Side-chain recognition between a nanobody and fimbrial protein HifB

The target was the fimbrial protein HifB from Haemophilus influenzae.

Target sequence: MLDIPPKPDAAFLAKHGSFMQIAIRSRLKLFYRPAKLSLDPFDAMKKVVFKATPKGVLVDNQTPYYMNYIGLLHQNKPAKNVKMVAPFSQAVFEAKGVRSGDKLKWVLVNDYGADQEGDAIAQ

Starting nanobody, numbered sequentially along the chain: QVQLQESGGGLVQAGGSLRLSCTASGRTFIIRTMGWFRQAPGKDREFVAAIHRNDGGTDNAGSVKGRFTISRDNAKNTVYLQMNSLKPEDTAVYYCAASLFRVDVSEGDYHYWGQGTQVTVSS

Predicted starting complex, target first:
């Protein structure tokens, strides 16, 4: 059983009033220690690749973290079939007319139960 | 996918009160903001009030501040608009809206919309 995750910064802790309760109960079990220490969860969110496909957006999560997406916008319209993407896994979120270079906006719930928002460019 | 259904509209005399309801169904757990907009004949749709999931915070348009109160019942997936001290200029179709993000006054940031319910305030 792995040790607890890396220390979150003060801003992260301030956003998550129940963080200590969750962290105690949610010990990491399977992550290789050097990879976990070298890839911060916030940086990992930026490494997820979003690819334009005929059916929408292929979300390619080549990180060791679960990416619990709850929304993805293309041209301010929500994609369908938005879901959690497991570590080292892919999923297709359905959206019409996605082209390489299009701006996407996403929201996910992180491991501490907080919303995180970000942007991406469809490749 | 989220569906919204308004109810509670009708005819009321000036100075009276009315409570609108908006019930969400579908993937309601993804909703981060619910709000009310209104559109009077010949005018653009305008923001009325919003309530946010994470902290229960509310925002009201200046024209209705002190008269209208937005509230929620999470067990019923329902948001209410209590409208007091109604004036003839409050006559409009009232729309419930929902967003995947914490948003405020811009209708373009709301992704799901109800059909609208008519409120008519007679002098």

All structures and effects on binding described here were computed, and should be read as plausible predictions rather than measurements.

1. The first trial changed I to N at position 30, in the nanobody's CDR1 loop, and predicted binding held about steady. I30 had rested against target I70. Asparagine kept that contact and added a hydrogen bond to the I70 backbone, while binder F29 came to lie on target I70 and V109, and binder R32 on target V107. These additions brought no clear advantage, and the starting design remained the parent sequence.

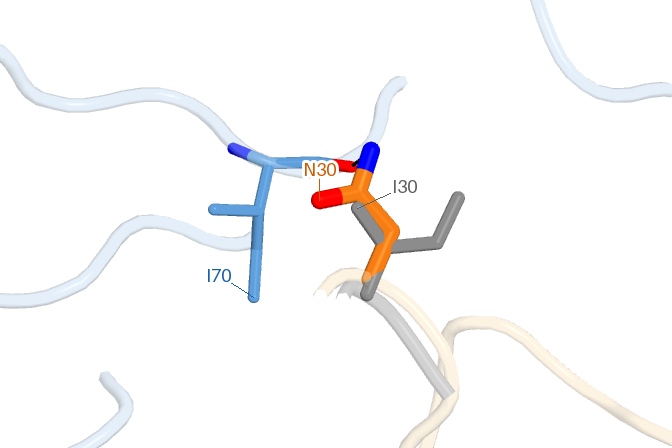
I to N at position 30 beside target I70, with the old side chain in gray, the new one in orange and the target residue in blue. In every panel, a dashed line is a polar contact in that particular model; a bond that most other predictions lack is treated as absent in the text.

2. Introducing I to L at position 30 into the parent sequence loosened its predicted grip on the target. Isoleucine had packed against target I70, whereas the leucine variant could not be placed with confidence. The two side chains differ in branching but not in size, so shape may have mattered, though no reliable contacts were available to show how. I30 was retained.

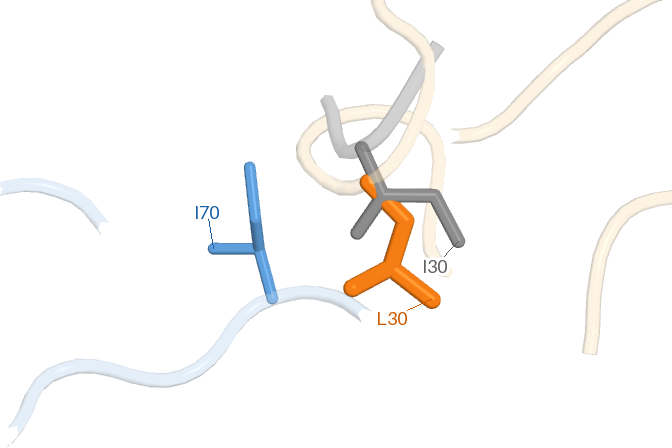
I to L at position 30, shown with target I70.

3. The variant with F to L at position 101, in CDR3, looked like a better binder than the parent sequence in the prediction. The phenyl ring had lain across target L73, K105, W106, V107 and E117. Leucine lost W106 and only grazed the others, so more extensive contact could not explain the gain. Possibly the ring was too bulky for the loop to sit comfortably on these strands. The mutation was carried forward.

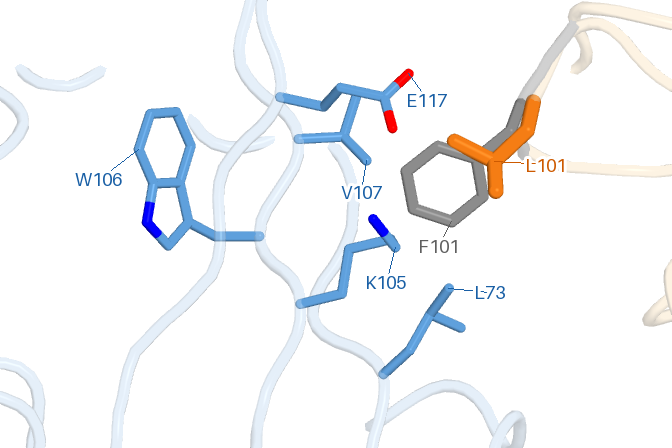
F to L at position 101, with target L73, K105, W106, V107 and E117.

4. It seemed that L to I at position 101, when placed in the new parent sequence, was unfavorable to predicted binding. Isoleucine still brushed target V107 and E117 but gave up leucine's light contacts with L73 and K105. Branching nearer the backbone probably left it less able to span this patch. L101 stayed.

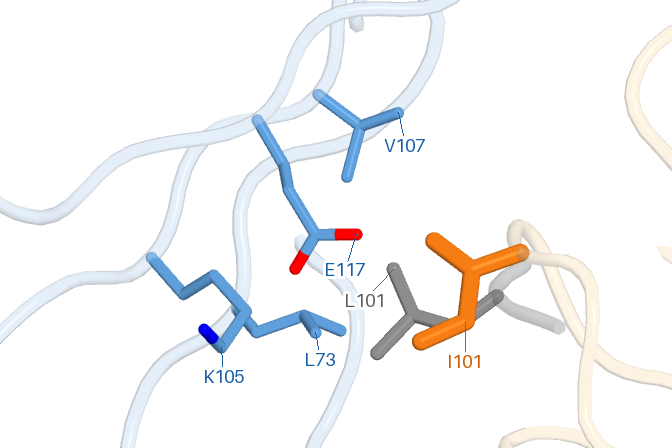
L to I at position 101, with target L73, K105, V107 and E117.

5. Assessment of H to R at position 111, in CDR3, placed its predicted binding far below that of the parent sequence. Histidine had sat against target L73 and P78, and with arginine no dependable arrangement of the complex emerged. A long, positively charged side chain may have been a poor match for those nonpolar neighbors. The mutation was discarded.

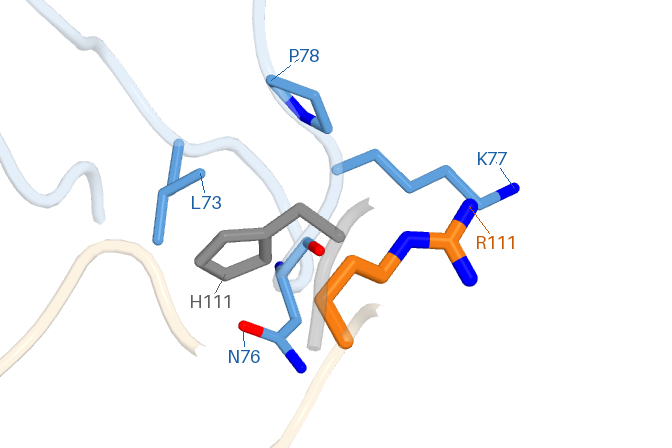
H to R at position 111, with target L73, N76, K77 and P78.

6. This trial changed L to I at position 100, also in CDR3, and predicted binding rose. Leucine had only skimmed target I70, G71, L73 and P78, whereas isoleucine settled firmly onto G71 and L73. Glycine has no side chain and leaves its strand open to close approach, which plausibly suited a residue carrying its bulk near the backbone. I100 joined L101 in the parent sequence.

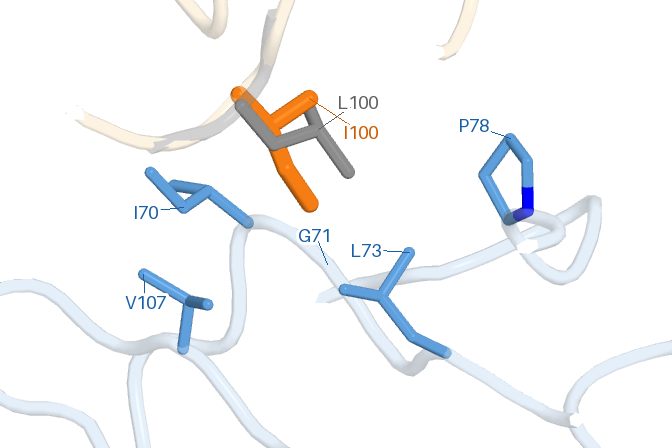
L to I at position 100, with target I70, G71, L73, P78 and V107.

7. Grafting R to W at position 27, in CDR1, onto the parent sequence weakened its modelled hold on the target. Arginine's hydrogen bond to the backbone of target V82 gave way to tryptophan packing against N81, and the nanobody shifted. Binder F29 took over from I30 on target I70, while binder R32 gained contact with target V107 and E117. The new packing apparently did not repay the loss of the hydrogen bond and the original fit, and R27 was kept.

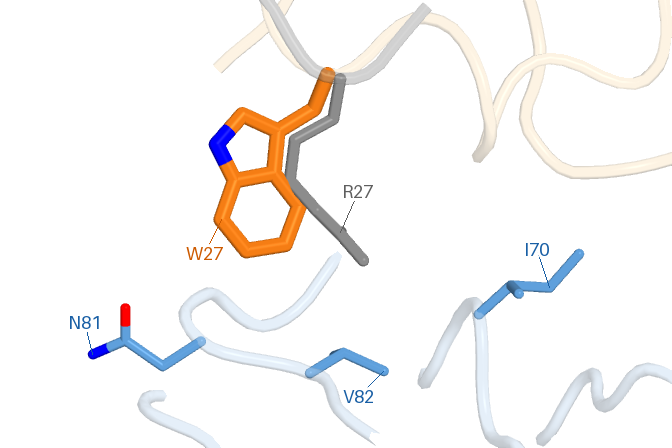
R to W at position 27, with target I70, N81 and V82.

8. The variant with L to F at position 101, which restored the starting residue, was predicted to be a far worse binder than the parent sequence. Leucine's light touch was replaced by ring packing across target L73, K105, W106, V107 and E117, and the nanobody moved on the target. Leucine had now been preferred with either L or I at position 100, supporting the inference that the ring cost more in overall fit than it gained in contact. L101 remained.

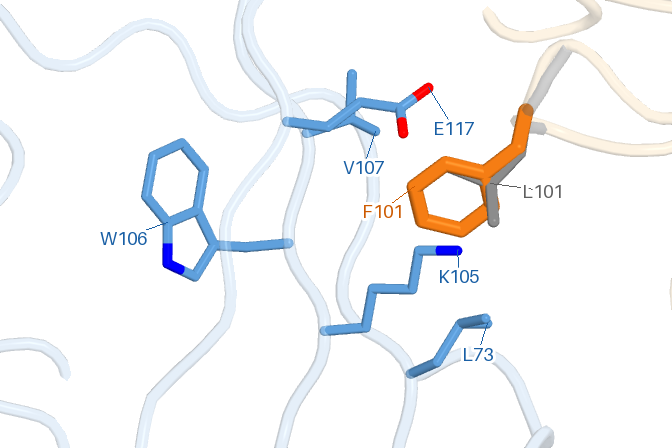
L to F at position 101, with the old binder superimposed on the new pose beside target L73, K105, W106, V107 and E117.

9. It appeared that R to Y at position 32, in CDR1, was highly unfavorable to computed binding. Arginine had both packed against target D115 and formed a salt bridge with it, while the tyrosine variant had no trustworthy placement. A neutral phenol cannot supply the positive charge that pairs with aspartate, which was the likeliest reason for the decline. The parent sequence kept R32.

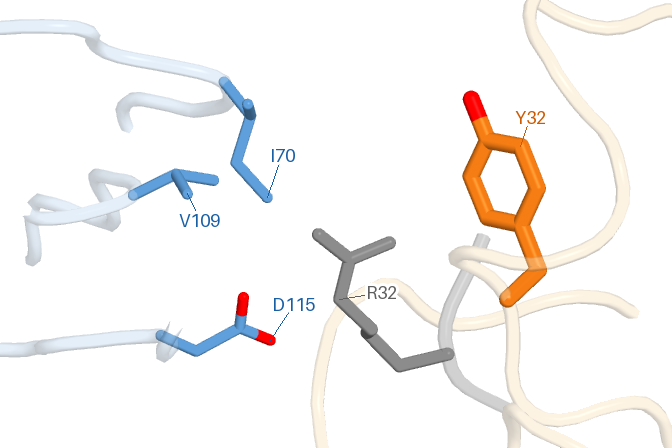
R to Y at position 32, with the variant superimposed on the earlier design's pose beside target I70, V109 and D115.

10. Evaluation of R to S at position 27 put its expected binding below that of the parent sequence. Serine made no lasting contact with the target, presumably being too short to reach the V82 backbone as arginine had. Both a large and a small replacement had now lost that hydrogen bond and fared worse, suggesting that arginine's long, polar reach was useful here. The mutation was set aside.

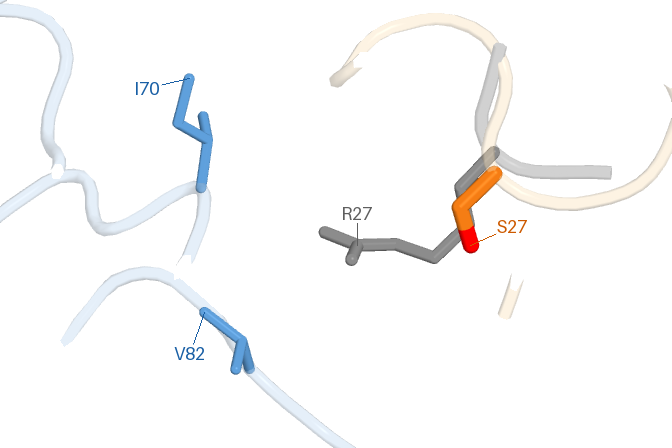
R to S at position 27, with target I70 and V82.

11. The next trial changed H to Y at position 111, and predicted binding dropped sharply. Tyrosine preserved histidine's packing against target L73 and P78 and also reached N76, so the contacts alone did not explain the result. The larger ring may have been awkward to accommodate beside this target loop. The parent sequence was unchanged.

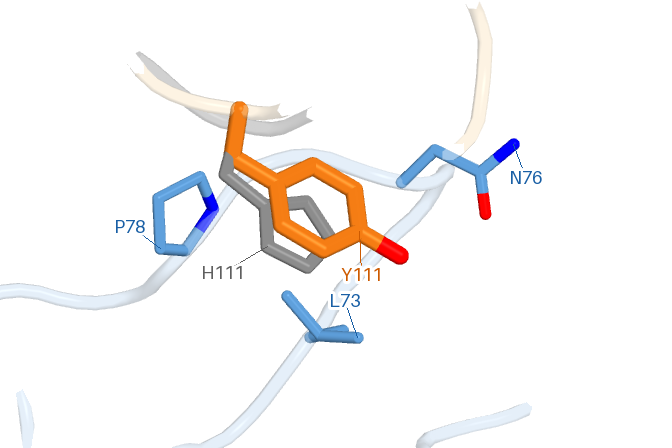
H to Y at position 111, with target L73, N76 and P78.

12. Placing D to Y at position 109, in CDR3, in the parent sequence loosened its predicted grip. Aspartate had made only glancing contact with target N76. Tyrosine pressed against that residue, and binder L101 drew closer onto target L73. The added packing did not account for the decline, which may instead have reflected the lost charge or extra bulk within the binder's loop. D109 was retained.

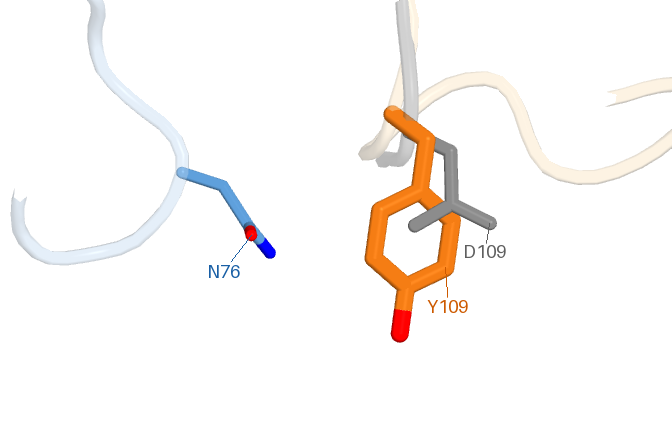
D to Y at position 109, shown with target N76.

13. The variant with Y to P at position 112, at the end of CDR3, looked like a much poorer binder than the parent sequence in the prediction. Tyrosine had lain against target P78, a common pairing of an aromatic ring with proline, but the variant's position on the target was uncertain. Proline both removes that ring and constrains the backbone, and either effect could have been responsible. Y112 stayed.

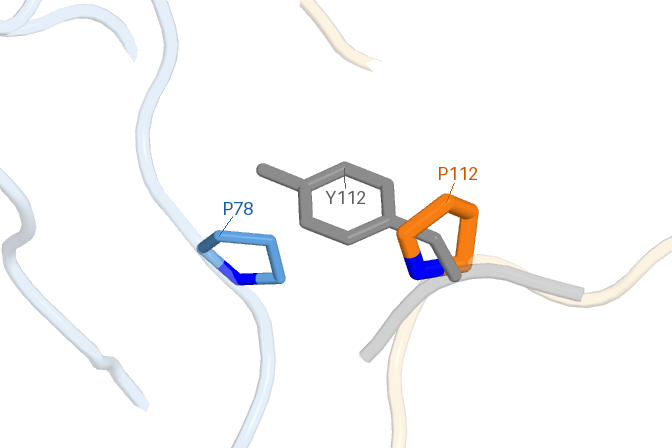
Y to P at position 112, with the variant superimposed on the earlier design's pose beside target P78.

14. It seemed that H to M at position 111 was unfavorable to modelled binding. Methionine met target L73 and P78 as histidine had, and packing was added between binder I100 and target V107 and between binder L101 and target K105. The contacts thus offered no direct explanation, although they suggested that nonpolar packing was not all this position required. The mutation was not adopted.

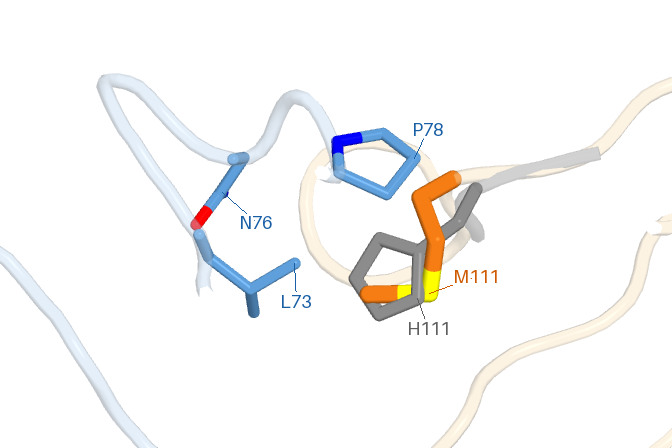
H to M at position 111, with target L73, N76 and P78.

15. Assessment of H to Q at position 111 placed its predicted binding above that of the parent sequence. Glutamine maintained the contacts with target L73 and P78, and it both packed against N76 and formed a hydrogen bond with it. Binder I100 also gained packing on target V107, and binder L101 on target K105 and E117. Methionine had produced some of the same packing, and tyrosine had reached N76 without bonding to it, so the hydrogen bond from a neutral, modestly sized side chain was a plausible distinction. Q111 entered the parent sequence.

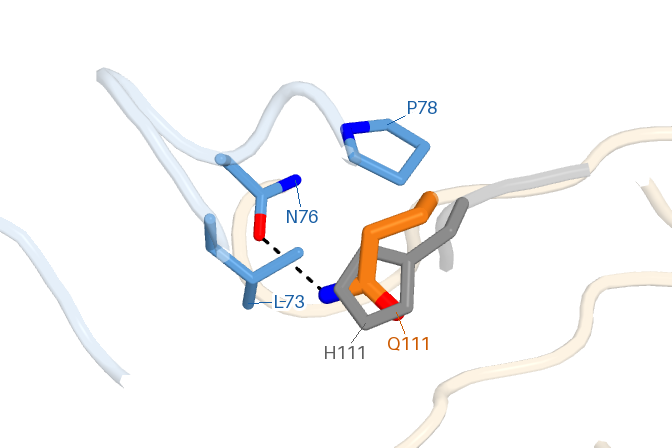
H to Q at position 111, with target L73, N76 and P78.

16. This trial changed N to S at position 54, in CDR2, and computed binding stayed about level. Neither residue made persistent contact with the target, so exchanging one small polar side chain for another probably had little bearing on the interface. N54 was left in place.

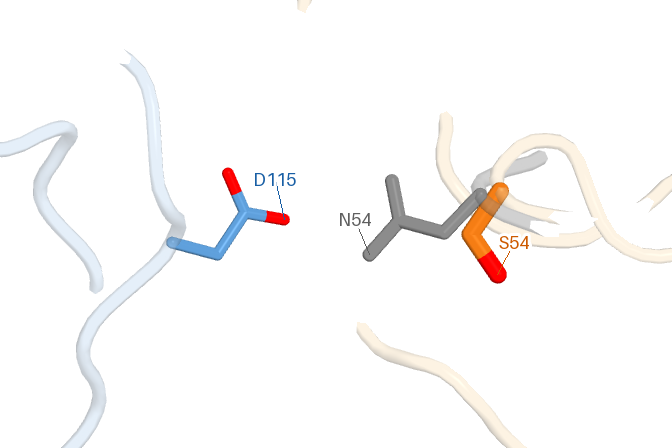
N to S at position 54, shown with target D115.

17. Introducing D to E at position 109 into the parent sequence left its predicted grip essentially unchanged. Glutamate, like aspartate, only brushed target N76, and binder L101 lost its packing against target V107 without evident cost. Together with the tyrosine result, this suggested that the position tolerated a longer acid more readily than an aromatic ring. D109 was kept.

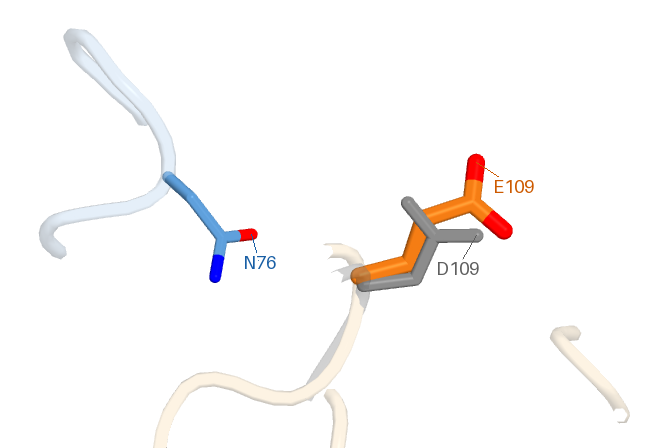
D to E at position 109, shown with target N76.

The best design overall came from trial 15 and combined L to I at position 100, F to L at position 101 and H to Q at position 111, all in CDR3. It was predicted to bind far better than the starting nanobody, with moderate confidence in the modelled interface.

Final sequence: QVQLQESGGGLVQAGGSLRLSCTASGRTFIIRTMGWFRQAPGKDREFVAAIHRNDGGTDNAGSVKGRFTISRDNAKNTVYLQMNSLKPEDTAVYYCAASILRVDVSEGDYQYWGQGTQVTVSS

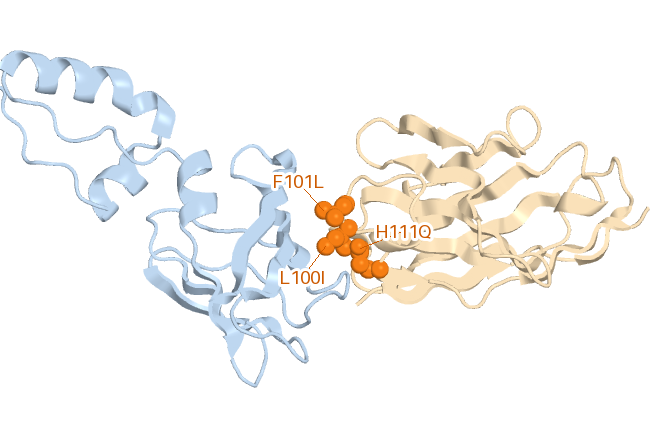
The whole final complex, with the target in pale blue, the binder in pale orange and the side chains that differ from the start as orange spheres.

Against this target, the predictions favored aliphatic side chains of particular shapes on the strands: isoleucine at binder position 100 over target G71, L73 and V107, and leucine at 101 against target K105, V107 and E117. At the neighboring target loop they favored glutamine at 111, able to hydrogen bond with N76 while resting on L73 and P78, and the retention of tyrosine at 112 against P78. The backbones of binder G108 and Y110 also bonded to target N76, and framework residue Q1 lay on target K80, though these positions were never varied.

In CDR1, the predictions favored a positive charge at 32 opposite target D115, and isoleucine or asparagine at 30 beside target I70. Arginine was preferred at 27, although its hydrogen bond to target V82 was not among the final design's contacts. The changes to avoid most, by prediction, were phenylalanine at 101, arginine or tyrosine at 111, tyrosine at 32 and proline at 112. Larger aromatic side chains repeatedly added contact while lowering predicted binding, so fit and well-placed polar partners appeared to matter more than the amount of surface touched.